# Reading a minibinder interface on a DUF1488 protein

The target is a DUF1488 domain-containing protein from the Sinorhizobium/Ensifer group. Its site combines an exposed strand, running through Phe20, with a neighboring helix.

Target sequence: MTKKLDWIVSAAVRYHGVTFSVPRPGRHDEILRPLYQLNAAAAVNGEEGFLTRTGHFLDRREAKRLAVEAGQFRKSARPETDELYTEDLW

Starting binder, 84 residues: MSEEELEEEAERISREILRVMRSLLEKKGDKPVIVIAEEDEDMSDLMELLYRRLPAILSGAPGIKFVAERDPEENRITITVRAA

This is the structural model for those sequences.
């Protein structure tokens, strides 16, 4: 039986139970800027996170753990934290 | 929430989704935009309305192509959108 493998594929913002995403090498501001222009409260209240290959939304902490486990995490100039940022991936 | 209120909310959410997708497509050219509707609570009625309403709205939107996929095991609808 083939086990489903999972990894980070997109930057994502979840708002009112709906997730918007842009695939790599996309960044969260590519979603947040048009969201802010249409509804500033939606941009402020949106959850920033990531989508996985299997379509799961993960917040930055969950996504950091998956990215490390999947070998996607790359050291960057950003201070290391328990939260994943797109700079850590692409 | 009444049936009427659910219908109004689904329509409002669908129109907001369309506007965001158009803005993303305009700025990204032919880069795909993925919209996923998930729920962590009892909003089965709203999800059914979104599943019906959002594709209908997207079908009428010029310059957009989309694919809608439903995953009942994950209680999820995935809509992949790109510029036509």
């Amino acid at each position: 039986m083939t086990k489903k493998l999972d990894w980070i594929v997109s930057a994502a913002v979840r708002y009112h139970g709906v997730t918007f995403s842009v695939p790599r090498p996309g960044r969260h501001d590519e979603i947040l800027r048009p969201l802010y222009q249409l509804n500033a409260a939606a941009a402020v209240n949106g959850e920033e996170g990531f989508l996985t290959r299997t379509g799961h939304f993960l917040d930055r902490r969950e996504a950091k753990r998956l990215a490390v486990e999947a070998g996607q995490f790359r050291k960057s100039a950003r201070p290391e934290t328990d939260e994943l940022y797109t700079e850590d991936l692409w | 929430m009444s049936e009427e209120e659910l219908e109004e909310e689904a329509e409002r959410i669908s129109r907001e989704i369309l506007r965001v997708m158009r803005s993303l497509l305009e700025k990204k050219g032919d880069k795909p935009v993925i919209v996923i509707a998930e729920e962590d609570e009892d909003m089965s009625d709203l999800m059914e309305l979104l599943y019906r309403r959002l594709p209908a709205i997207l079908s009428g939107a010029p310059g957009i192509k989309f694919v809608a996929e439903r995953d009942p095991e994950e209680n999820r609808i995935t809509i992949t959108v790109r510029a036509a």

The binder's first helix lies across the site, while its first strand pairs with the target's strand. All structures and binding outcomes here come from calculation rather than measurement. Each step makes substitutions in the running best, initially this starting binder.

## 1. Lys28Glu/Glu38Arg

What happens when Lys28Glu/Glu38Arg reverses two charges? Predicted binding is essentially unchanged, and the starting binder stays. Position 28 trades its salt bridge with target Glu30 for a like-charge approach, and position 38 loses its backbone hydrogen bond to target Gly17. Neither interaction seems essential here.

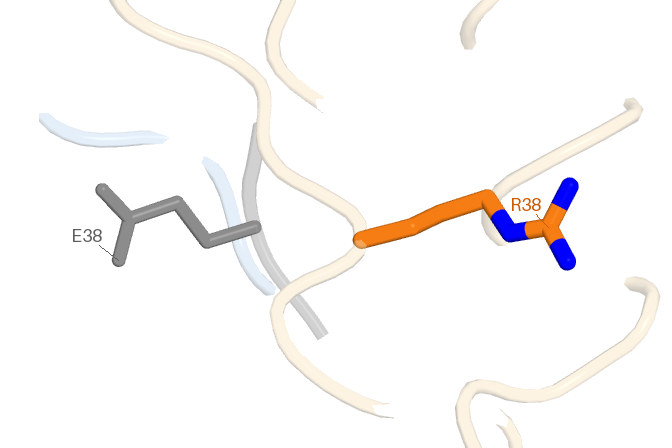
Glu38Arg, with the old binder overlaid on the new pose, old side chain gray and new orange; target residues, blue in close-ups, are too distant to appear. Throughout, dashed lines are the polar contacts of just the one model drawn; a bond that most other predictions lack is treated as absent in the text.

## 2. Val20Thr

How does Val20Thr fare? It is predicted to bind more weakly and is dropped. Valine nestles against target Phe20, Leu35 and Leu38; with threonine, the binder cannot be placed reliably. The shapes are similar, so a hydroxyl probably suits this oily patch poorly.

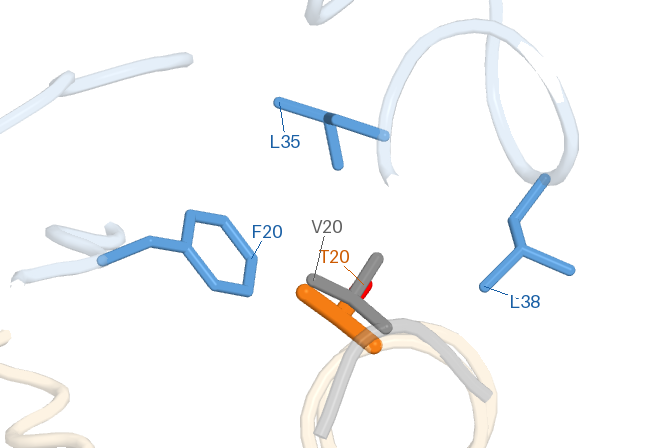
Val20Thr with target Phe20, Leu35 and Leu38.

## 3. Ala37Val

What does Ala37Val do in the binder's strand? The modelled interaction gets much stronger, making this the running best. Both residues only graze target Gly17 and Val18, so contacts do not explain the gain. Valine's preference for strands may steady the pairing edge.

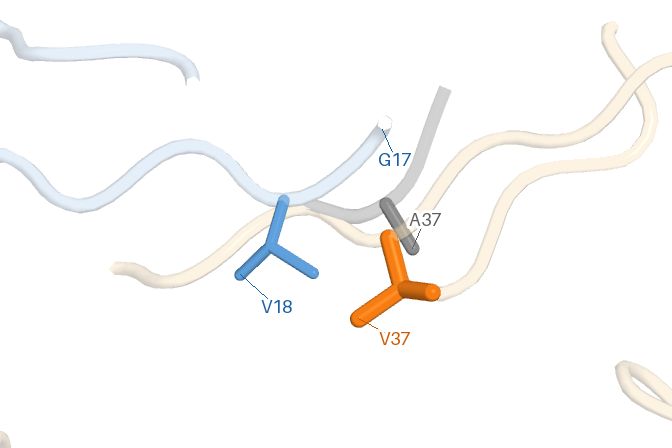
Ala37Val with target Gly17 and Val18.

## 4. Arg19Lys/Lys28His

Does Arg19Lys/Lys28His change the picture? It ranks about level and is not kept. Lysine preserves the contact with target Leu38. Histidine still touches target Val22, adds Pro23, and replaces the Glu30 salt bridge with a hydrogen bond, apparently an even exchange.

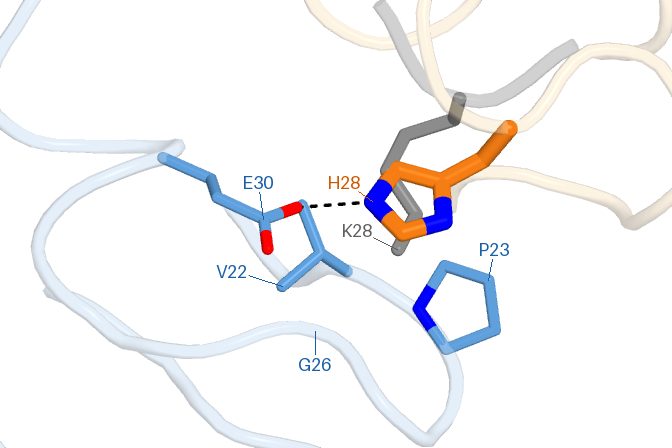
Lys28His with target Val22, Pro23 and Glu30.

## 5. Ile34Leu/Val37Met

How does the strand take Ile34Leu/Val37Met? The calculation strongly disfavors the pair, which is discarded. Leu34 keeps the hydrogen bonds to target Ser21 and reaches Leu51, while Met37 now rests against target Val18. Added contact does not explain a loss; removing two beta-branched residues, which favor strands, might.

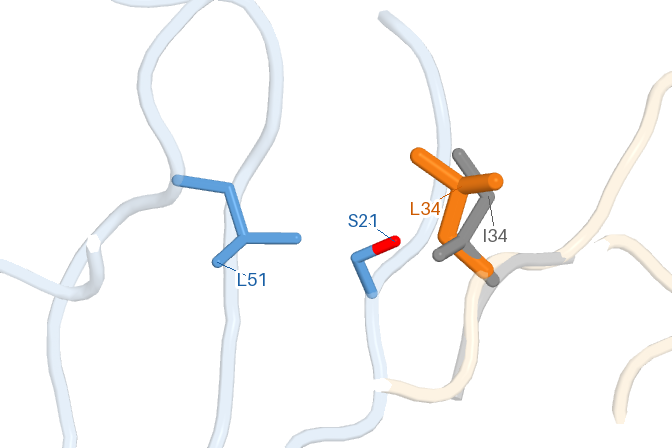
Ile34Leu with target Ser21 and Leu51.

## 6. Ile34Trp/Ile36His

What follows from the rings of Ile34Trp/Ile36His? Predicted binding is far weaker, so both isoleucines stay. They hydrogen-bond through their backbones to target Ser21 and Thr19, and Ile36 touches target Leu51. The variant has no dependable pose, perhaps because either ring disturbs this pairing.

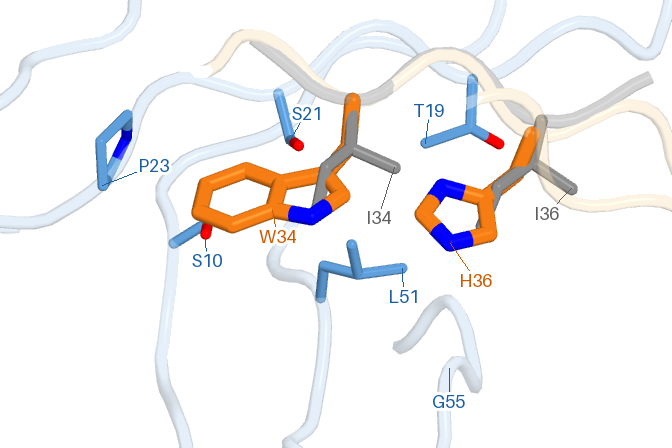
Ile34Trp/Ile36His with target Thr19, Ser21 and Leu51.

## 7. Val20Leu/Leu24Val

What if two helix residues trade places, as Val20Leu/Leu24Val? The design ranks much lower and is set aside. Val20 contacts target Phe20 and Leu38, and Leu24 meets target Phe20, Val22 and Ile31; after the swap, the binder's placement is uncertain. Composition is unchanged, suggesting that shape matters alongside hydrophobicity.

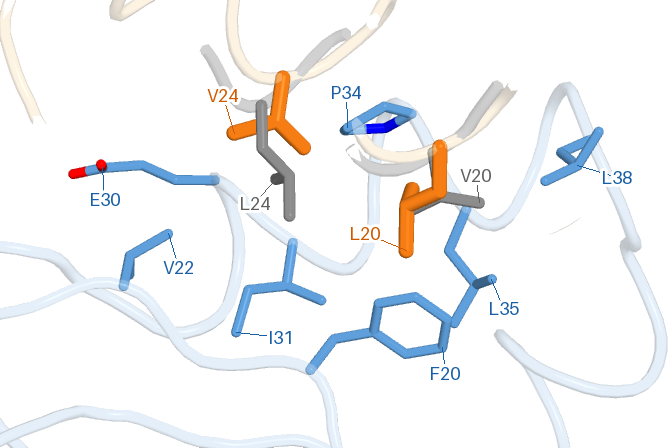
Val20Leu/Leu24Val with target Phe20, Val22, Ile31 and Leu38.

## 8. Val20Ala

Where does the smaller side chain of Val20Ala lead? The modelled interaction weakens sharply, and valine stays. No trustworthy pose emerges. Alanine suits helices, but is probably too short to fill the space beside target Phe20 and Leu38.

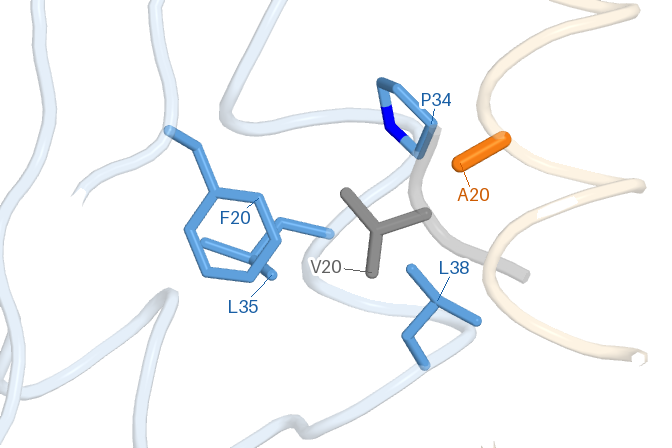
Val20Ala with target Phe20, Leu35 and Leu38.

## 9. Val20Gln

And the longer one of Val20Gln? This too is strongly disfavored by the calculation and dropped. The pose is again unresolved. Glutamine would bring a polar amide to valine's nonpolar seat, plausibly without partners for its hydrogen bonds.

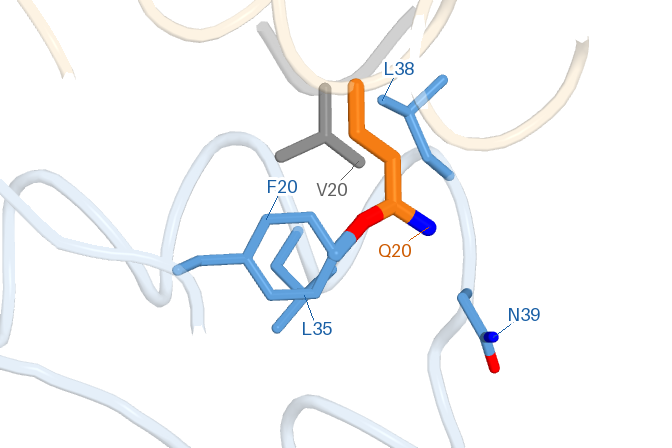
Val20Gln with target Phe20, Leu35, Leu38 and Asn39.

## 10. Leu24Arg

What does a charge do at Leu24Arg? Predicted binding holds about steady, so leucine remains. Arginine keeps target Val22, gives up Phe20 and Ile31, and forms a salt bridge with Glu30. The binder shifts, bringing its Glu16 against target Phe20, Leu35 and Leu38, which may help offset the lost packing.

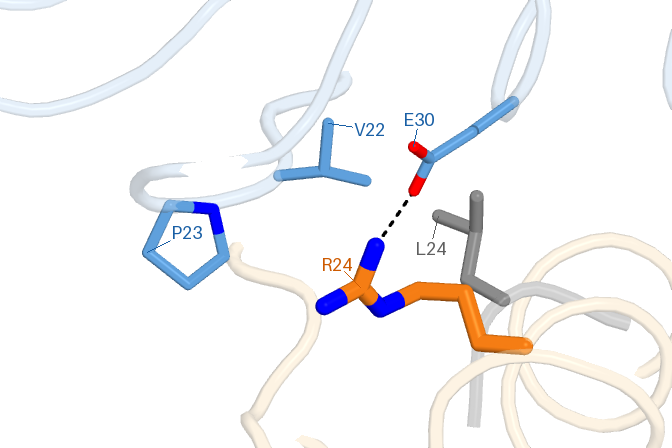
Leu24Arg with target Val22, Pro23 and Glu30, the old binder overlaid on the new pose.

## 11. Ile17Tyr/Ser23Thr

How does the helix respond to Ile17Tyr/Ser23Thr? It is predicted to bind more weakly, and neither substitution is kept. Position 17 still meets target Val18 and Phe20, and position 23 still meets target Pro34. New contacts even appear with target His16 and Gly17, leaving the decline unexplained.

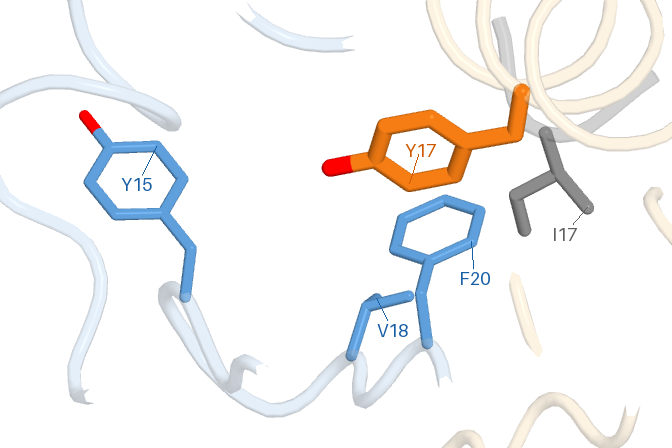
Ile17Tyr with target Tyr15, Val18 and Phe20.

## 12. Val37Ser/Glu38Gln

What comes of Val37Ser/Glu38Gln? The pair ranks far lower and is discarded. The backbone bond to target Gly17 passes from position 38 to 37, and binder Val33 and Val35 take up pairing with target Ser21 and Thr19. The strand appears to slip by one residue, possibly for want of Val37.

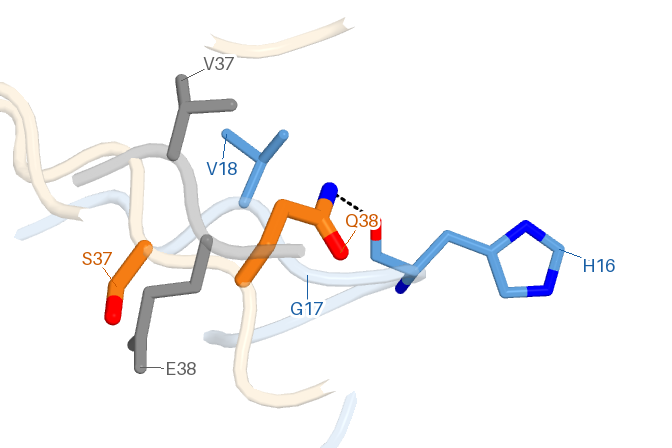
Val37Ser/Glu38Gln with target His16, Gly17 and Val18.

## 13. Lys27Arg

Does Lys27Arg make a difference? The calculation sees little, and the running best stands. Lysine has no consistent partner in this design, while arginine approaches target Arg33, apparently at little cost despite their like charges.

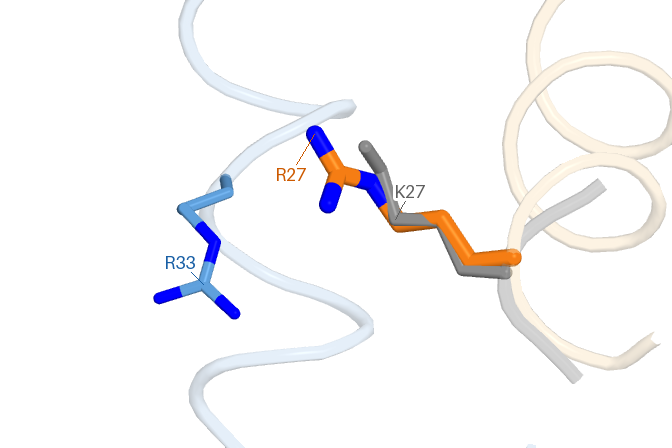
Lys27Arg with target Arg33.

## 14. Arg19Gln/Leu24Met

What about Arg19Gln/Leu24Met? The modelled interaction gets weaker, so both are dropped. Glutamine maintains contact with target Leu38, but methionine retains only target Phe20, losing Val22 and Ile31. That uncompensated loss may matter, though neither substitution is tested alone.

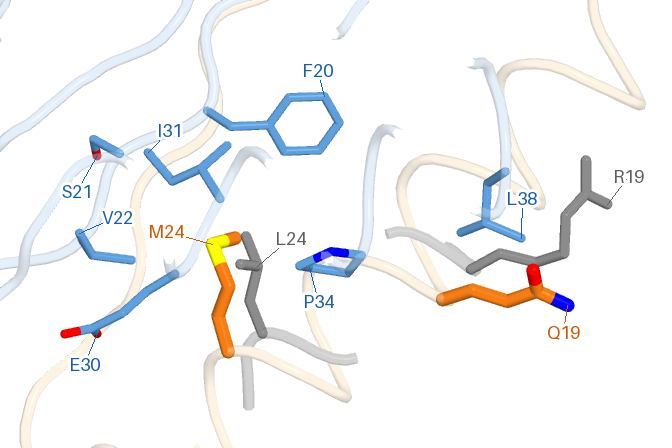
Arg19Gln/Leu24Met with target Phe20, Val22, Ile31 and Leu38.

## 15. Ile34Thr/Glu39Arg

How does Ile34Thr/Glu39Arg compare? It is predicted to bind more tightly and becomes the running best. Threonine, beta-branched like isoleucine, preserves the bonds to target Ser21 and adds contact with Leu51. Arg39 hydrogen-bonds to the backbone of target His16, where glutamate had no lasting partner. Either could be responsible.

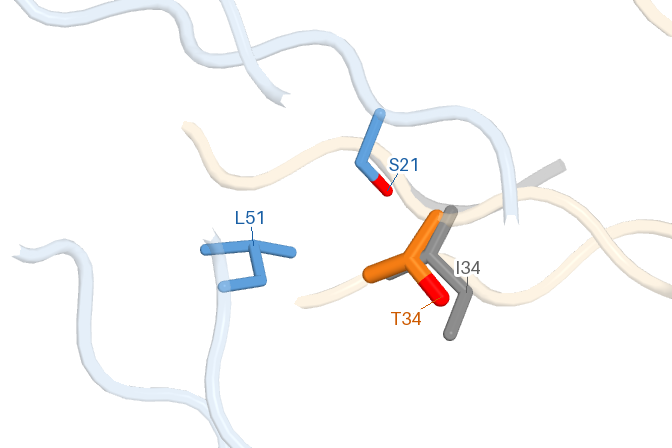
Ile34Thr with target Ser21 and Leu51.

## 16. Val20Glu/Lys27Glu

What do the acids of Val20Glu/Lys27Glu bring? Predicted binding falls steeply, and the pair is rejected. Glu27 turns a like-charge approach into a salt bridge with target Arg33, while Glu20 occupies valine's place against target Phe20, Leu35 and Leu38. Burying a charge there probably costs more than the bridge returns.

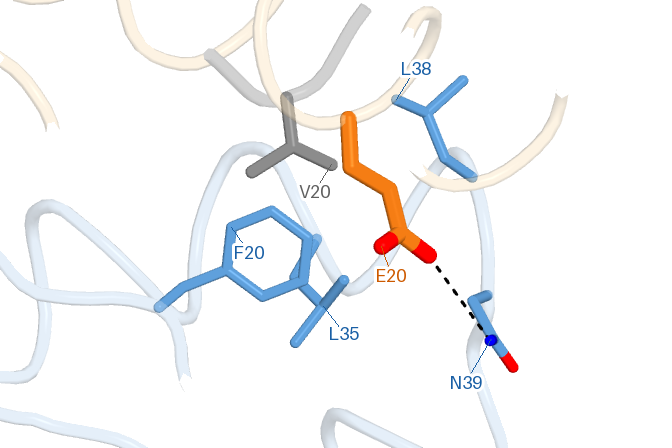
Val20Glu with target Phe20, Leu35, Leu38 and Asn39.

## 17. Leu24Asn/Arg39Met

Where does Leu24Asn/Arg39Met land? It ranks roughly even and is not adopted. The pose shifts as Asn24 exchanges leucine's hydrophobic contacts for a hydrogen bond to the backbone of target Glu30. Met39 loses the bond to target His16. New helix contacts with target Pro34, Leu35 and Leu38 may compensate.

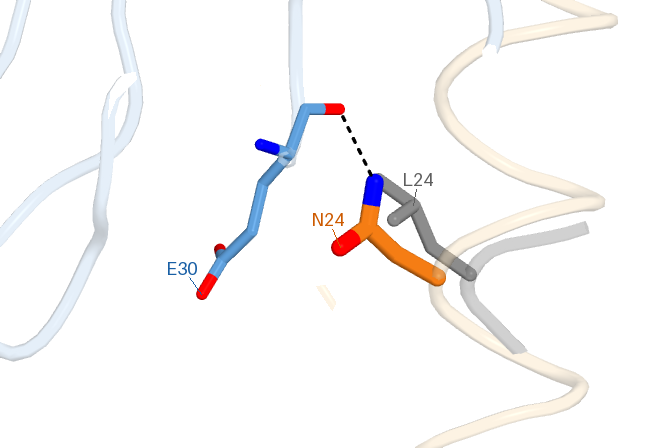
Leu24Asn with target Glu30, the old binder overlaid on the new pose.

## 18. Leu24His/Lys28Val

What is the effect of Leu24His/Lys28Val? The calculation disfavors it, and the running best remains. His24 keeps target Val22 and hydrogen-bonds to Glu30, but leaves Phe20 and Ile31. Val28 loses lysine's salt bridge and its contact with target Val22. Similar losses are tolerated in other steps, so their combination may be the problem.

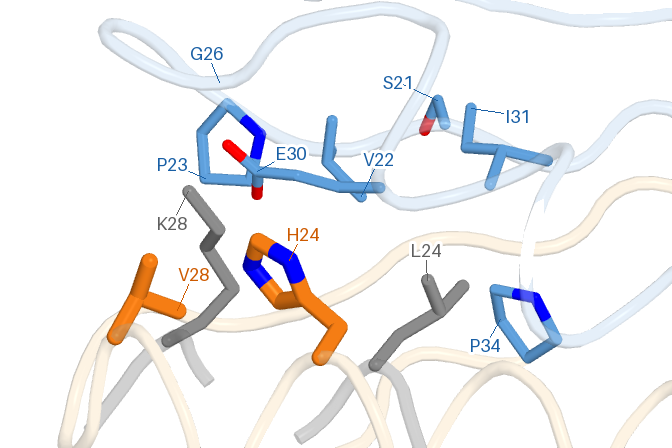
Leu24His/Lys28Val with target Val22, Glu30 and Ile31.

## 19. Met21Ser/Lys27Arg

How does Met21Ser/Lys27Arg perform? It ranks higher and is carried forward. Serine only brushes target Phe20, which methionine pressed against, and position 27 stays near target Arg33. Binder Glu16 now reaches target Phe20 and binder Arg76 hydrogen-bonds to target His56, while binder Ile17 loses its contacts. Lys27Arg alone was neutral on an earlier design, which points toward Met21Ser without isolating it.

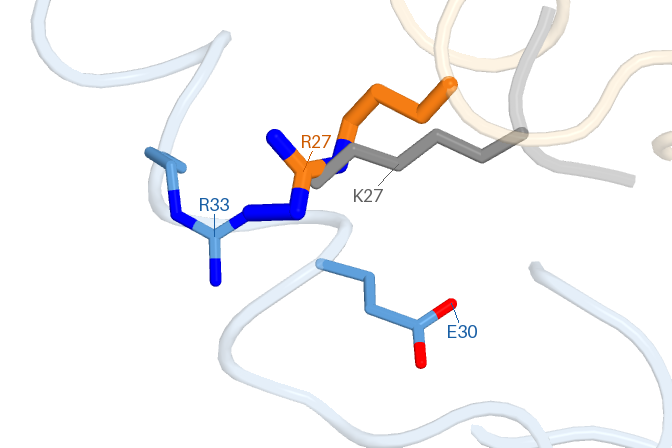
Lys27Arg with target Glu30 and Arg33.

## What this target wants

The best design overall carries Met21Ser/Lys27Arg/Ile34Thr/Ala37Val/Glu39Arg. It ranks far above the start, with a confidently predicted interface.

Final binder: MSEEELEEEAERISREILRVSRSLLERKGDKPVTVIVERDEDMSDLMELLYRRLPAILSGAPGIKFVAERDPEENRITITVRAA

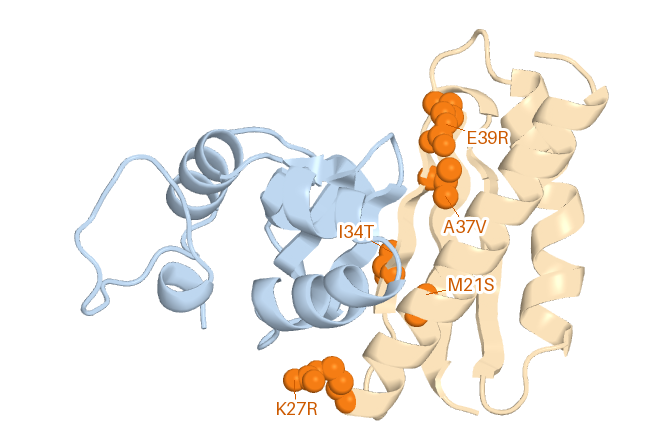
The final complex, target pale blue and binder pale orange, with side chains that differ from the start as orange spheres.

On the binder's helix, the predictions favor valine at position 20, fitted against target Phe20, Leu35 and Leu38. Every design with a smaller, larger, polar or charged residue there ranks lower. Position 24 is more flexible: leucine covers target Val22 and Ile31, but arginine reaching target Glu30 does about as well. Position 21 needs no bulky side chain.

Along the binder's strand, they favor intact backbone pairing of positions 34, 36 and 38 with target Ser21, Thr19 and Gly17, using beta-branched residues: Thr34, Ile36 and especially Val37, the only substitution shown to help on its own. Arg39 suits the adjoining loop, though its separate contribution is uncertain.

The predictions argue against paired rings at 34 and 36, replacing Val37, or disturbing Val20 while adding peripheral salt bridges. Extra contacts alone do not reliably strengthen the modelled interaction.